# Tuning a minibinder against a beta-hydroxyacyl-ACP dehydratase

The target is a beta-hydroxyacyl-ACP dehydratase from a Planctomycetota bacterium.

Target sequence: MVDRAIWVSEDRLQCMGVKHCRDDEFWVKCHIPGRPIFPGVLQIEASAQLSSWLFRTRYPALGFLGFMRCDNVIFRGQVVPGDSFYMLIKEVSANPKRFVSDVQGLVNNKLVFEARVTGFAM

Starting binder: MKYLILYEIADEYLKSGGDKNDKKVSKLKDQLKELAKKSKLSEKDKTEYIKLVMEILEIIEKEAKKQ

This is the structural model for those sequences.
């Protein structure tokens, strides 16, 4: 769900990525017909994928990473086709078995999404 | 709510050094540091934070595409 990682900090605890919301994507026709909106659950999923990717850059031998939980999820604005959804990731705690990351999503100079995401290595 | 990745992204950009955007990124970093000193951000401050982060982001994306 992430188009590109734009920047990764030297310690690999922070990164920035982007998801370009196109008008030809699968969710545009079904969520919501006549009023396409990038679903909040896909905002969570994109940020979790980027967070997991960042964690794997420090633990390359990991097997499966599961999405464990999300906390303090807030949607502050809508994301529509034509928008670029930028994600700021800061890993706030981790060990080889799990990570906890804070996430902020930005569109058009607005904070539109924030959450705390936890992933677990199986 | 805590704002992520304030001036660290500017610091890392400036470490590579030697490009035409160094002065602009340094100015944006200083502005972000001033906001970070505040114990509480107003809604105007929050809007300014997002604007500054987006300006740095645009510079980073533009430079990455040249490579």
């Amino acid at each position: 769900m992430v188009d590109r990682a734009i920047w990764v900090s030297e310690d690999r605890l922070q990164c920035m990525g982007v998801k370009h919301c196109r008008d030809d994507e699968f969710w545009v026709k079904c969520h919501i017909p006549g009023r396409p909106i990038f679903p909040g659950v896909l905002q969570i999923e994109a940020s979790a994928q980027l967070s997991s990717w960042l964690f794997r850059t420090r633990y390359p031998a990991l097997g499966f990473l599961g999405f464990m939980r999300c906390d303090n999820v807030i949607f502050r604005g809508q994301v529509v086709p034509g928008d670029s959804f930028y994600m700021l990731i800061k890993e706030v705690s981790a060990n080889p078995k799990r990570f906890v990351s804070d996430v902020q999503g930005l569109v058009n100079n607005k904070l539109v999404f924030e959450a705390r995401v936890t992933g677990f290595a199986m | 709510m805590k704002y992520l990745i304030l001036y660290e992204i500017a610091d890392e950009y400036l470490k590579s050094g030697g490009d035409k955007n160094d002065k602009k990124v340094s100015k944006l970093k200083d502005q972000l540091k001033e906001l970070a000193k505040k114990s509480k951000l107003s809604e105007k401050d929050k809007t300014e934070y997002i604007k500054l982060v987006m300006e740095i982001l645009e510079i980073i994306e533009k430079e990455a595409k040249k490579q």

Every structure and every change in binding here is a computed prediction, and none has been measured.

## The binder's helices 1 and 3

Problem, trial 1: Is L4→F/K15→Y/K51→Q expected to enhance or reduce affinity?

Solution: It is expected to do neither, so the starting binder remains the incumbent, the best design so far. Neither version docks convincingly, leaving no contacts to interpret.

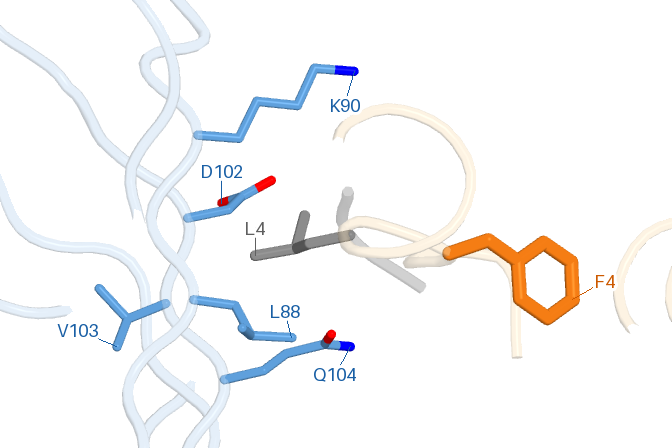
L4→F near target L88, K90 and Q104, with the old side chain gray, the new one orange and target residues blue. Here and below, any dashes link polar atoms that lie close in one sampled model; the text follows the consensus of the predictions, so the two can differ.

Problem, trial 2: Does the L4→M/E12→D variant hold onto the target as well as the incumbent?

Solution: Yes, about as well, by prediction. This variant does settle into a pose, with binder D12 against target W7 and binder M4 making no lasting contact. Neither replacement is kept.

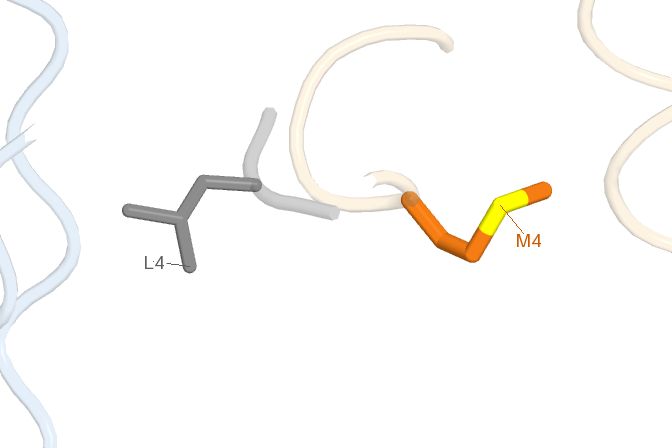
L4→M, with the old binder laid onto the new pose and no target residue near enough to draw.

Problem, trial 3: Does I5→E/I9→A/L14→K leave binding intact?

Solution: No, it impairs predicted binding and is dropped. There is no reliable pose to explain why, though helix 1 loses three large hydrophobic side chains that could support folding or docking.

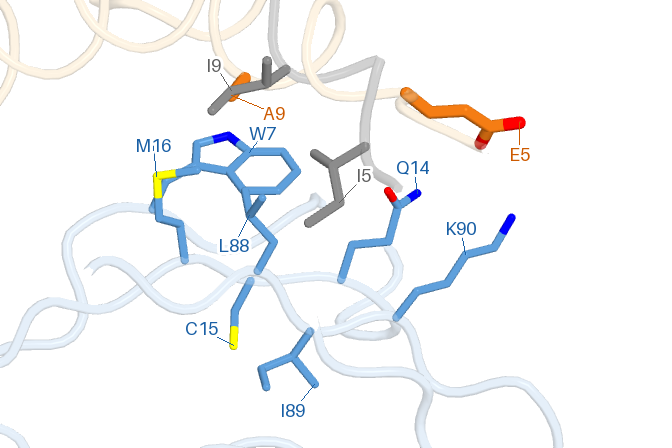
I5→E/I9→A with target W7, M16, L88 and K90.

Problem, trial 4: How would I50→M/L57→R/E61→S change the interaction?

Solution: It is predicted to weaken it, so the incumbent stays. All three replacements lie in helix 3, and with docking still uncertain, none can be singled out.

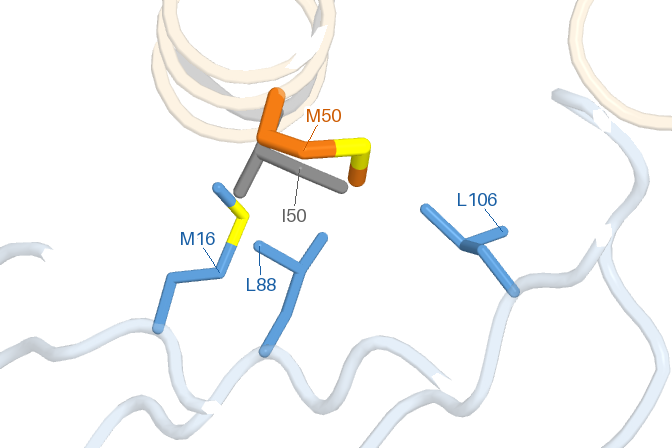
I50→M near target M16, L88 and L106, with the old binder laid onto the new pose.

Problem, trial 5: Imagine a binder differing from the incumbent only by I9→V/E61→M/A64→M. How would its affinity compare?

Solution: Predicted affinity is lower, and the set is discarded. Two added methionines make helix 3 greasier, but no dependable pose emerges to explain the loss.

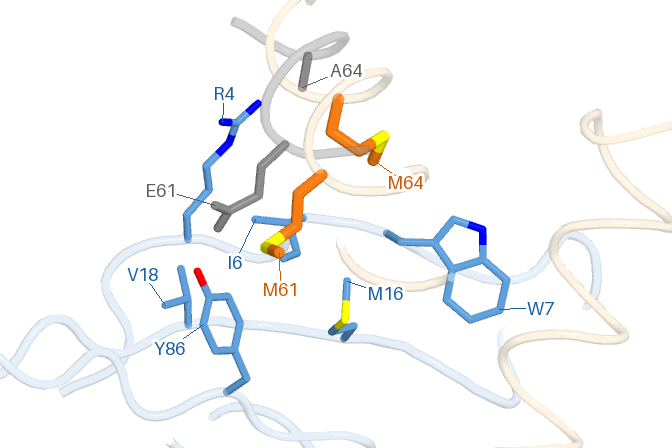
E61→M/A64→M with target R4, I6, V18 and Y86.

## The N-terminus and the face around target W7

Problem, trial 6: Is M1→P/K2→D/S16→Q expected to raise or lower affinity?

Solution: It is expected to raise it, and this becomes the incumbent. The binder now has a well-defined pose. Its D2 makes a backbone hydrogen bond with target Q104, while its Q16 hydrogen-bonds to target W7 and rests against S9 and E10. Binder P1 has no stable contact. Glutamine reaches farther than serine, so these polar links may pin down both ends of helix 1.

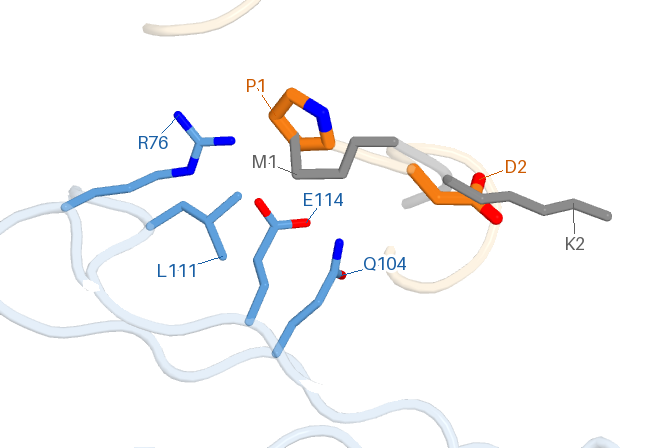
M1→P/K2→D with target R76, Q104, L111 and E114.

Problem, trial 7: Does the D2→N/Y13→F/L57→H variant grip the target as well as before?

Solution: No, its predicted grip is far weaker, and it is rejected. The pose becomes unreliable. In the incumbent, binder D2 bonds to target Q104, Y13 lies against target W7, and L57 nestles among target M16, Y86 and L88. A polar histidine plausibly suits that oily patch poorly, although the other replacements may contribute.

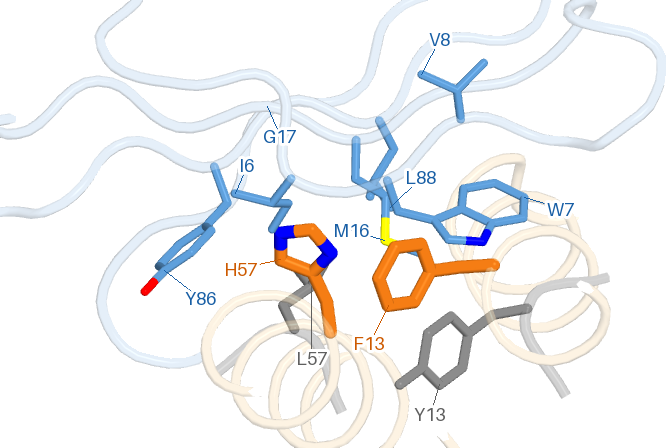
L57→H/Y13→F with target W7, M16, Y86 and L88, the variant laid onto the earlier pose.

Problem, trial 8: Does E12→D/Y13→D/E61→S preserve binding?

Solution: No, predicted binding is severely impaired, and the incumbent stands. Again the defined pose disappears. Binder E12 and Y13 both touch target W7 in the incumbent, and aspartate cannot replace a ring's broad surface. Binder E61 hydrogen-bonds to target H20 and Y86 and lies along I6 and V18, a span probably beyond serine's reach.

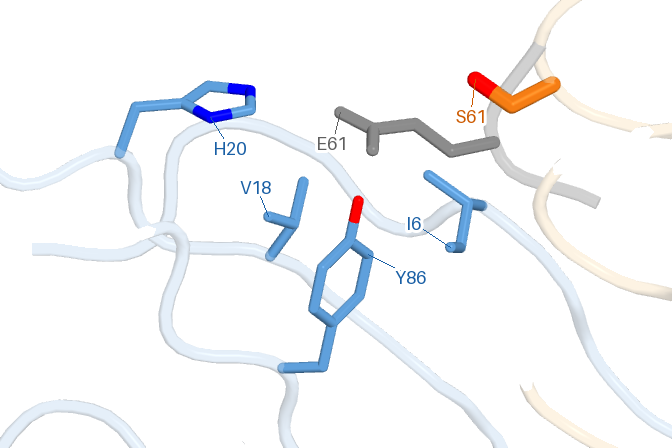
E61→S with target I6, V18, H20 and Y86.

## The strands from target W7 to L106

Problem, trial 9: What would I5→V/L6→A/M54→A do to the interaction?

Solution: It would weaken it in the model, so it is set aside. In the incumbent, binder I5 meets target K90, D102 and Q104, binder L6 meets L88, Q104 and L106, and binder M54 covers Y86, L106, V107 and N109. Shrinking all three likely leaves gaps against the strands, and the variant has no trustworthy pose.

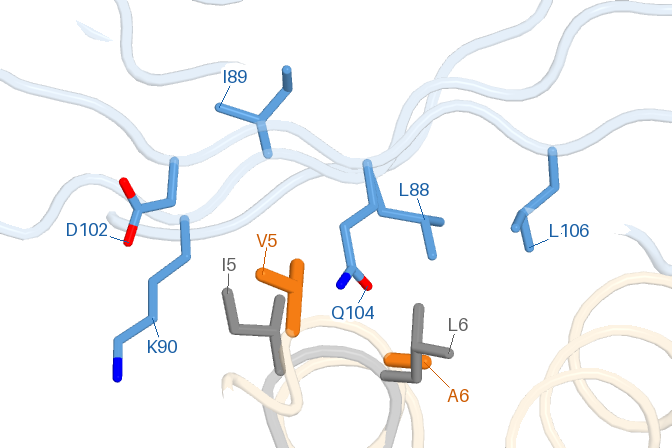
I5→V/L6→A with target L88, K90, Q104 and L106.

Problem, trial 10: Suppose only E12→Y/Q16→Y is changed. How would affinity compare?

Solution: It is computed to be lower, and the pair is not kept. Binder Y12 still touches target W7 but loses S9. Binder Y16 gives up glutamine's hydrogen bond to W7 and only grazes target E10. The binder shifts, perhaps to accommodate the rings. Its Y3 and L4 gain contacts, but its E8 loses a salt bridge to target K90, and its I5 and I9 lose target D102 and Q14, respectively.

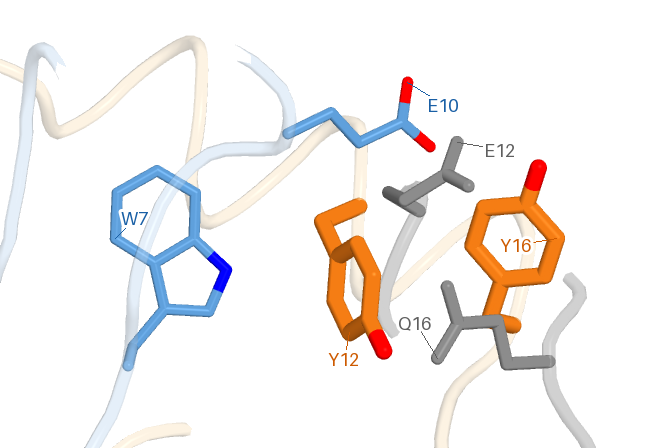
Q16→Y/E12→Y with target W7 and E10, the old binder laid onto the new pose.

Problem, trial 11: Should we expect I5→M/E12→S to enhance or reduce affinity?

Solution: We should expect enhancement, and both replacements carry forward. Binder M5 keeps isoleucine's partners and adds target L88, I89 and V103, as suits a longer, flexible chain lying across strands. Binder S12 stays against target W7, hydrogen-bonds to Q14 and removes a negative charge beside target E10. Either could be responsible. Binder D2 also gains a backbone hydrogen bond with target E114, and binder I50 reaches L111.

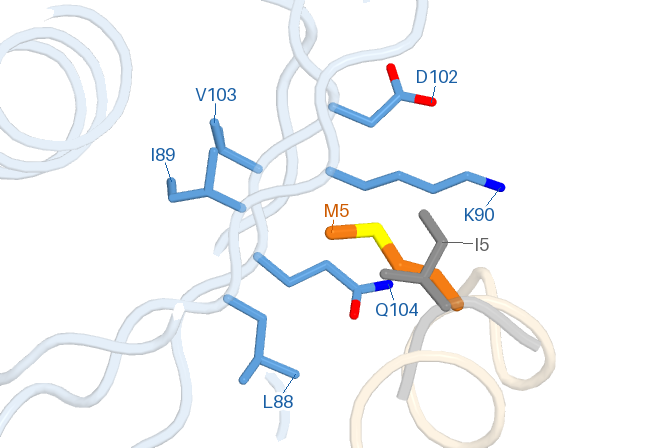
I5→M with target L88, I89, K90, D102, V103 and Q104.

Problem, trial 12: Does the L6→M/I9→V/E58→K variant hold on as well as the incumbent?

Solution: Yes, and even better in the prediction, so it takes over. Binder M6 retains leucine's contacts and extends to target L111, which binder P1 now touches and I50 leaves. The smaller binder V9 keeps target M16 and L88 but loses Q14. Position 58 only brushes target Y86 with either charge. Methionine's reach is a plausible contributor, though it is not tested alone.

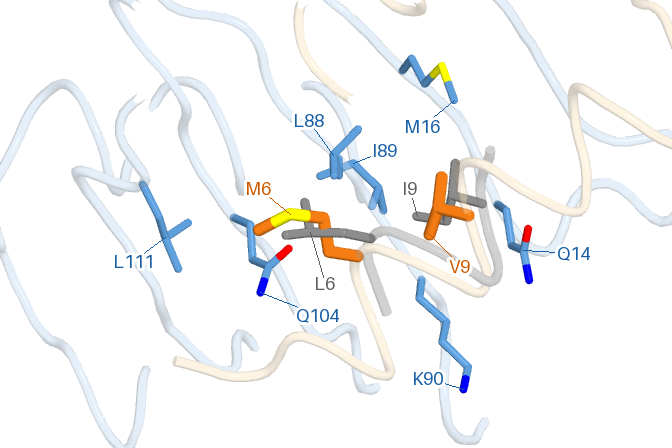
I9→V/L6→M with target Q14, M16, L88, Q104 and L111.

## The rim and its neighbors

Problem, trial 13: Does A10→I/K51→R/K65→E leave binding intact?

Solution: Yes, it improves predicted binding and becomes the incumbent. The contacts explain little: binder position 10 still skims target M16, and position 51 still leans on target N109. Binder E65 lightly touches target R4, where an acid may be more welcome than lysine, and no longer brushes H20. Binder Y13 gains contact with target M16.

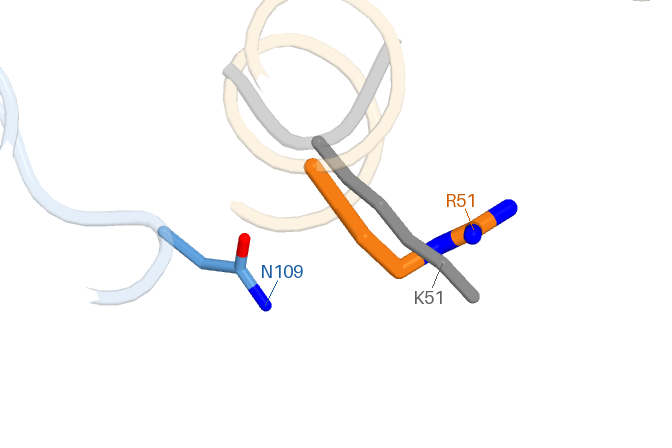
K51→R beside target N109.

Problem, trial 14: How would M6→L/E8→R/G18→R alter the interaction?

Solution: It likely wouldn't, according to the model, and the incumbent stays. Binder L6 only grazes the patch that methionine fills. Binder R8 touches target K90 but cannot make glutamate's salt bridge, and position 18 has no lasting contact either way. Other contacts come and go, without clearly explaining why these losses cost so little.

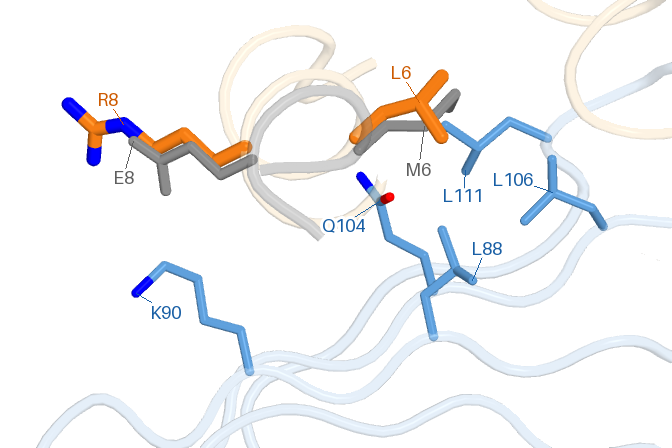
M6→L/E8→R with target L88, K90, Q104, L106 and L111.

Problem, trial 15: Picture the incumbent with D2→N/Q16→K/E61→F. How would its affinity compare?

Solution: Predicted affinity is lower, so these are discarded. Binder N2 keeps the backbone hydrogen bonds and removes a like charge near target D102. However, binder K16 loses the hydrogen bond to target E10's backbone. Binder F61 lies against target I6, G17, V18 and Y86 but cannot hydrogen-bond to H20 or Y86. The lost bonds may be the cost, along with looser packing by binder M6 and V9.

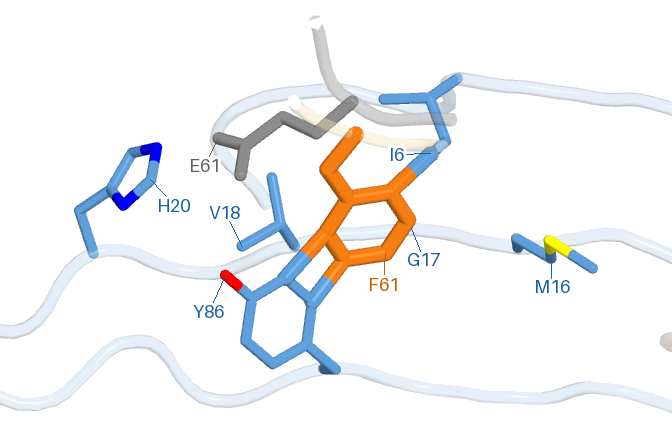
E61→F with target I6, V18, H20 and Y86.

Problem, trial 16: Is Y49→F/I60→A expected to strengthen or weaken binding?

Solution: It is expected to strengthen it, and both replacements are kept. Binder position 49 has no persistent target contact before or after. Binder A60 just skims target I6 and M16, which isoleucine presses against, while binder Q16 gains packing on target W7. Less bulk might let the helices settle, but the contacts do not establish a cause.

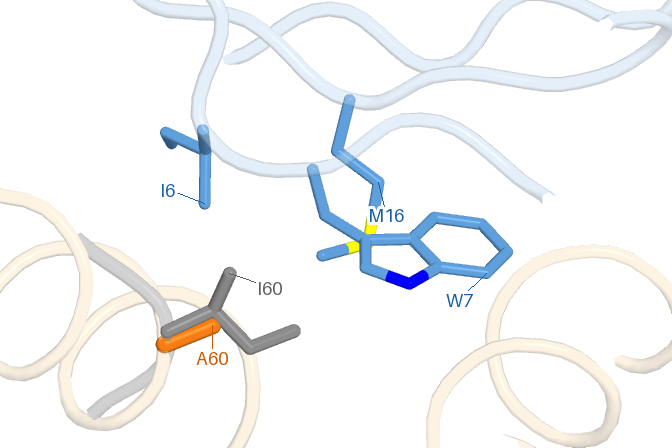
I60→A with target I6, W7 and M16.

## What this target wants

Trial 16 gives the best design overall, with a confidently modelled interface and far better predicted binding than the start.

Final binder: PDYLMMYEVIDSYLKQGGDKNDKKVSKLKDQLKELAKKSKLSEKDKTEFIRLVMEILKIAEKEAEKQ

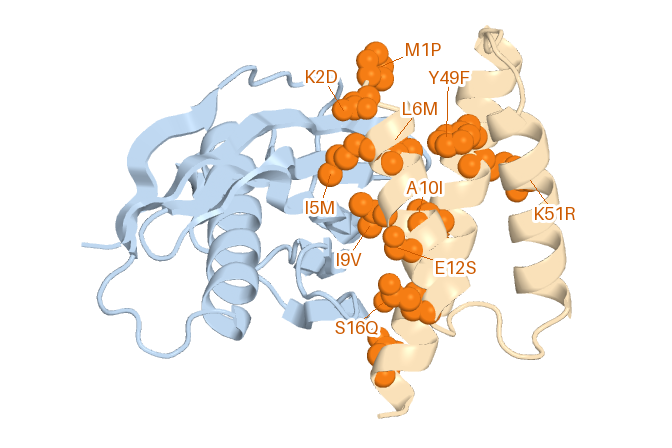
The final complex, with the target pale blue, the binder pale orange and side chains that differ from the start as orange spheres.

The predictions favor hydrophobic side chains across the target's strands. Binder M5, M6, V9, M54 and L57 together cover the surface around target M16, Y86, L88, Q104 and L106, while binder Y13 sets a ring against target W7 and M16.

Around that core, they favor hydrogen-bonding partners: a small binder S12 for target Q14, Q16 for the backbone of target E10, and E61 for target H20 and Y86. Binder position 2 bonds to target Q104 and E114 as either aspartate or asparagine. The salt bridge from binder E8 to target K90 appears dispensable.

They disfavor shrinking binder positions 5, 6 and 54 together, placing tyrosines at both 12 and 16, and sets that put a polar residue at 57, remove Y13 or replace E61. Since every trial combines replacements, these preferences are inferences rather than isolated effects.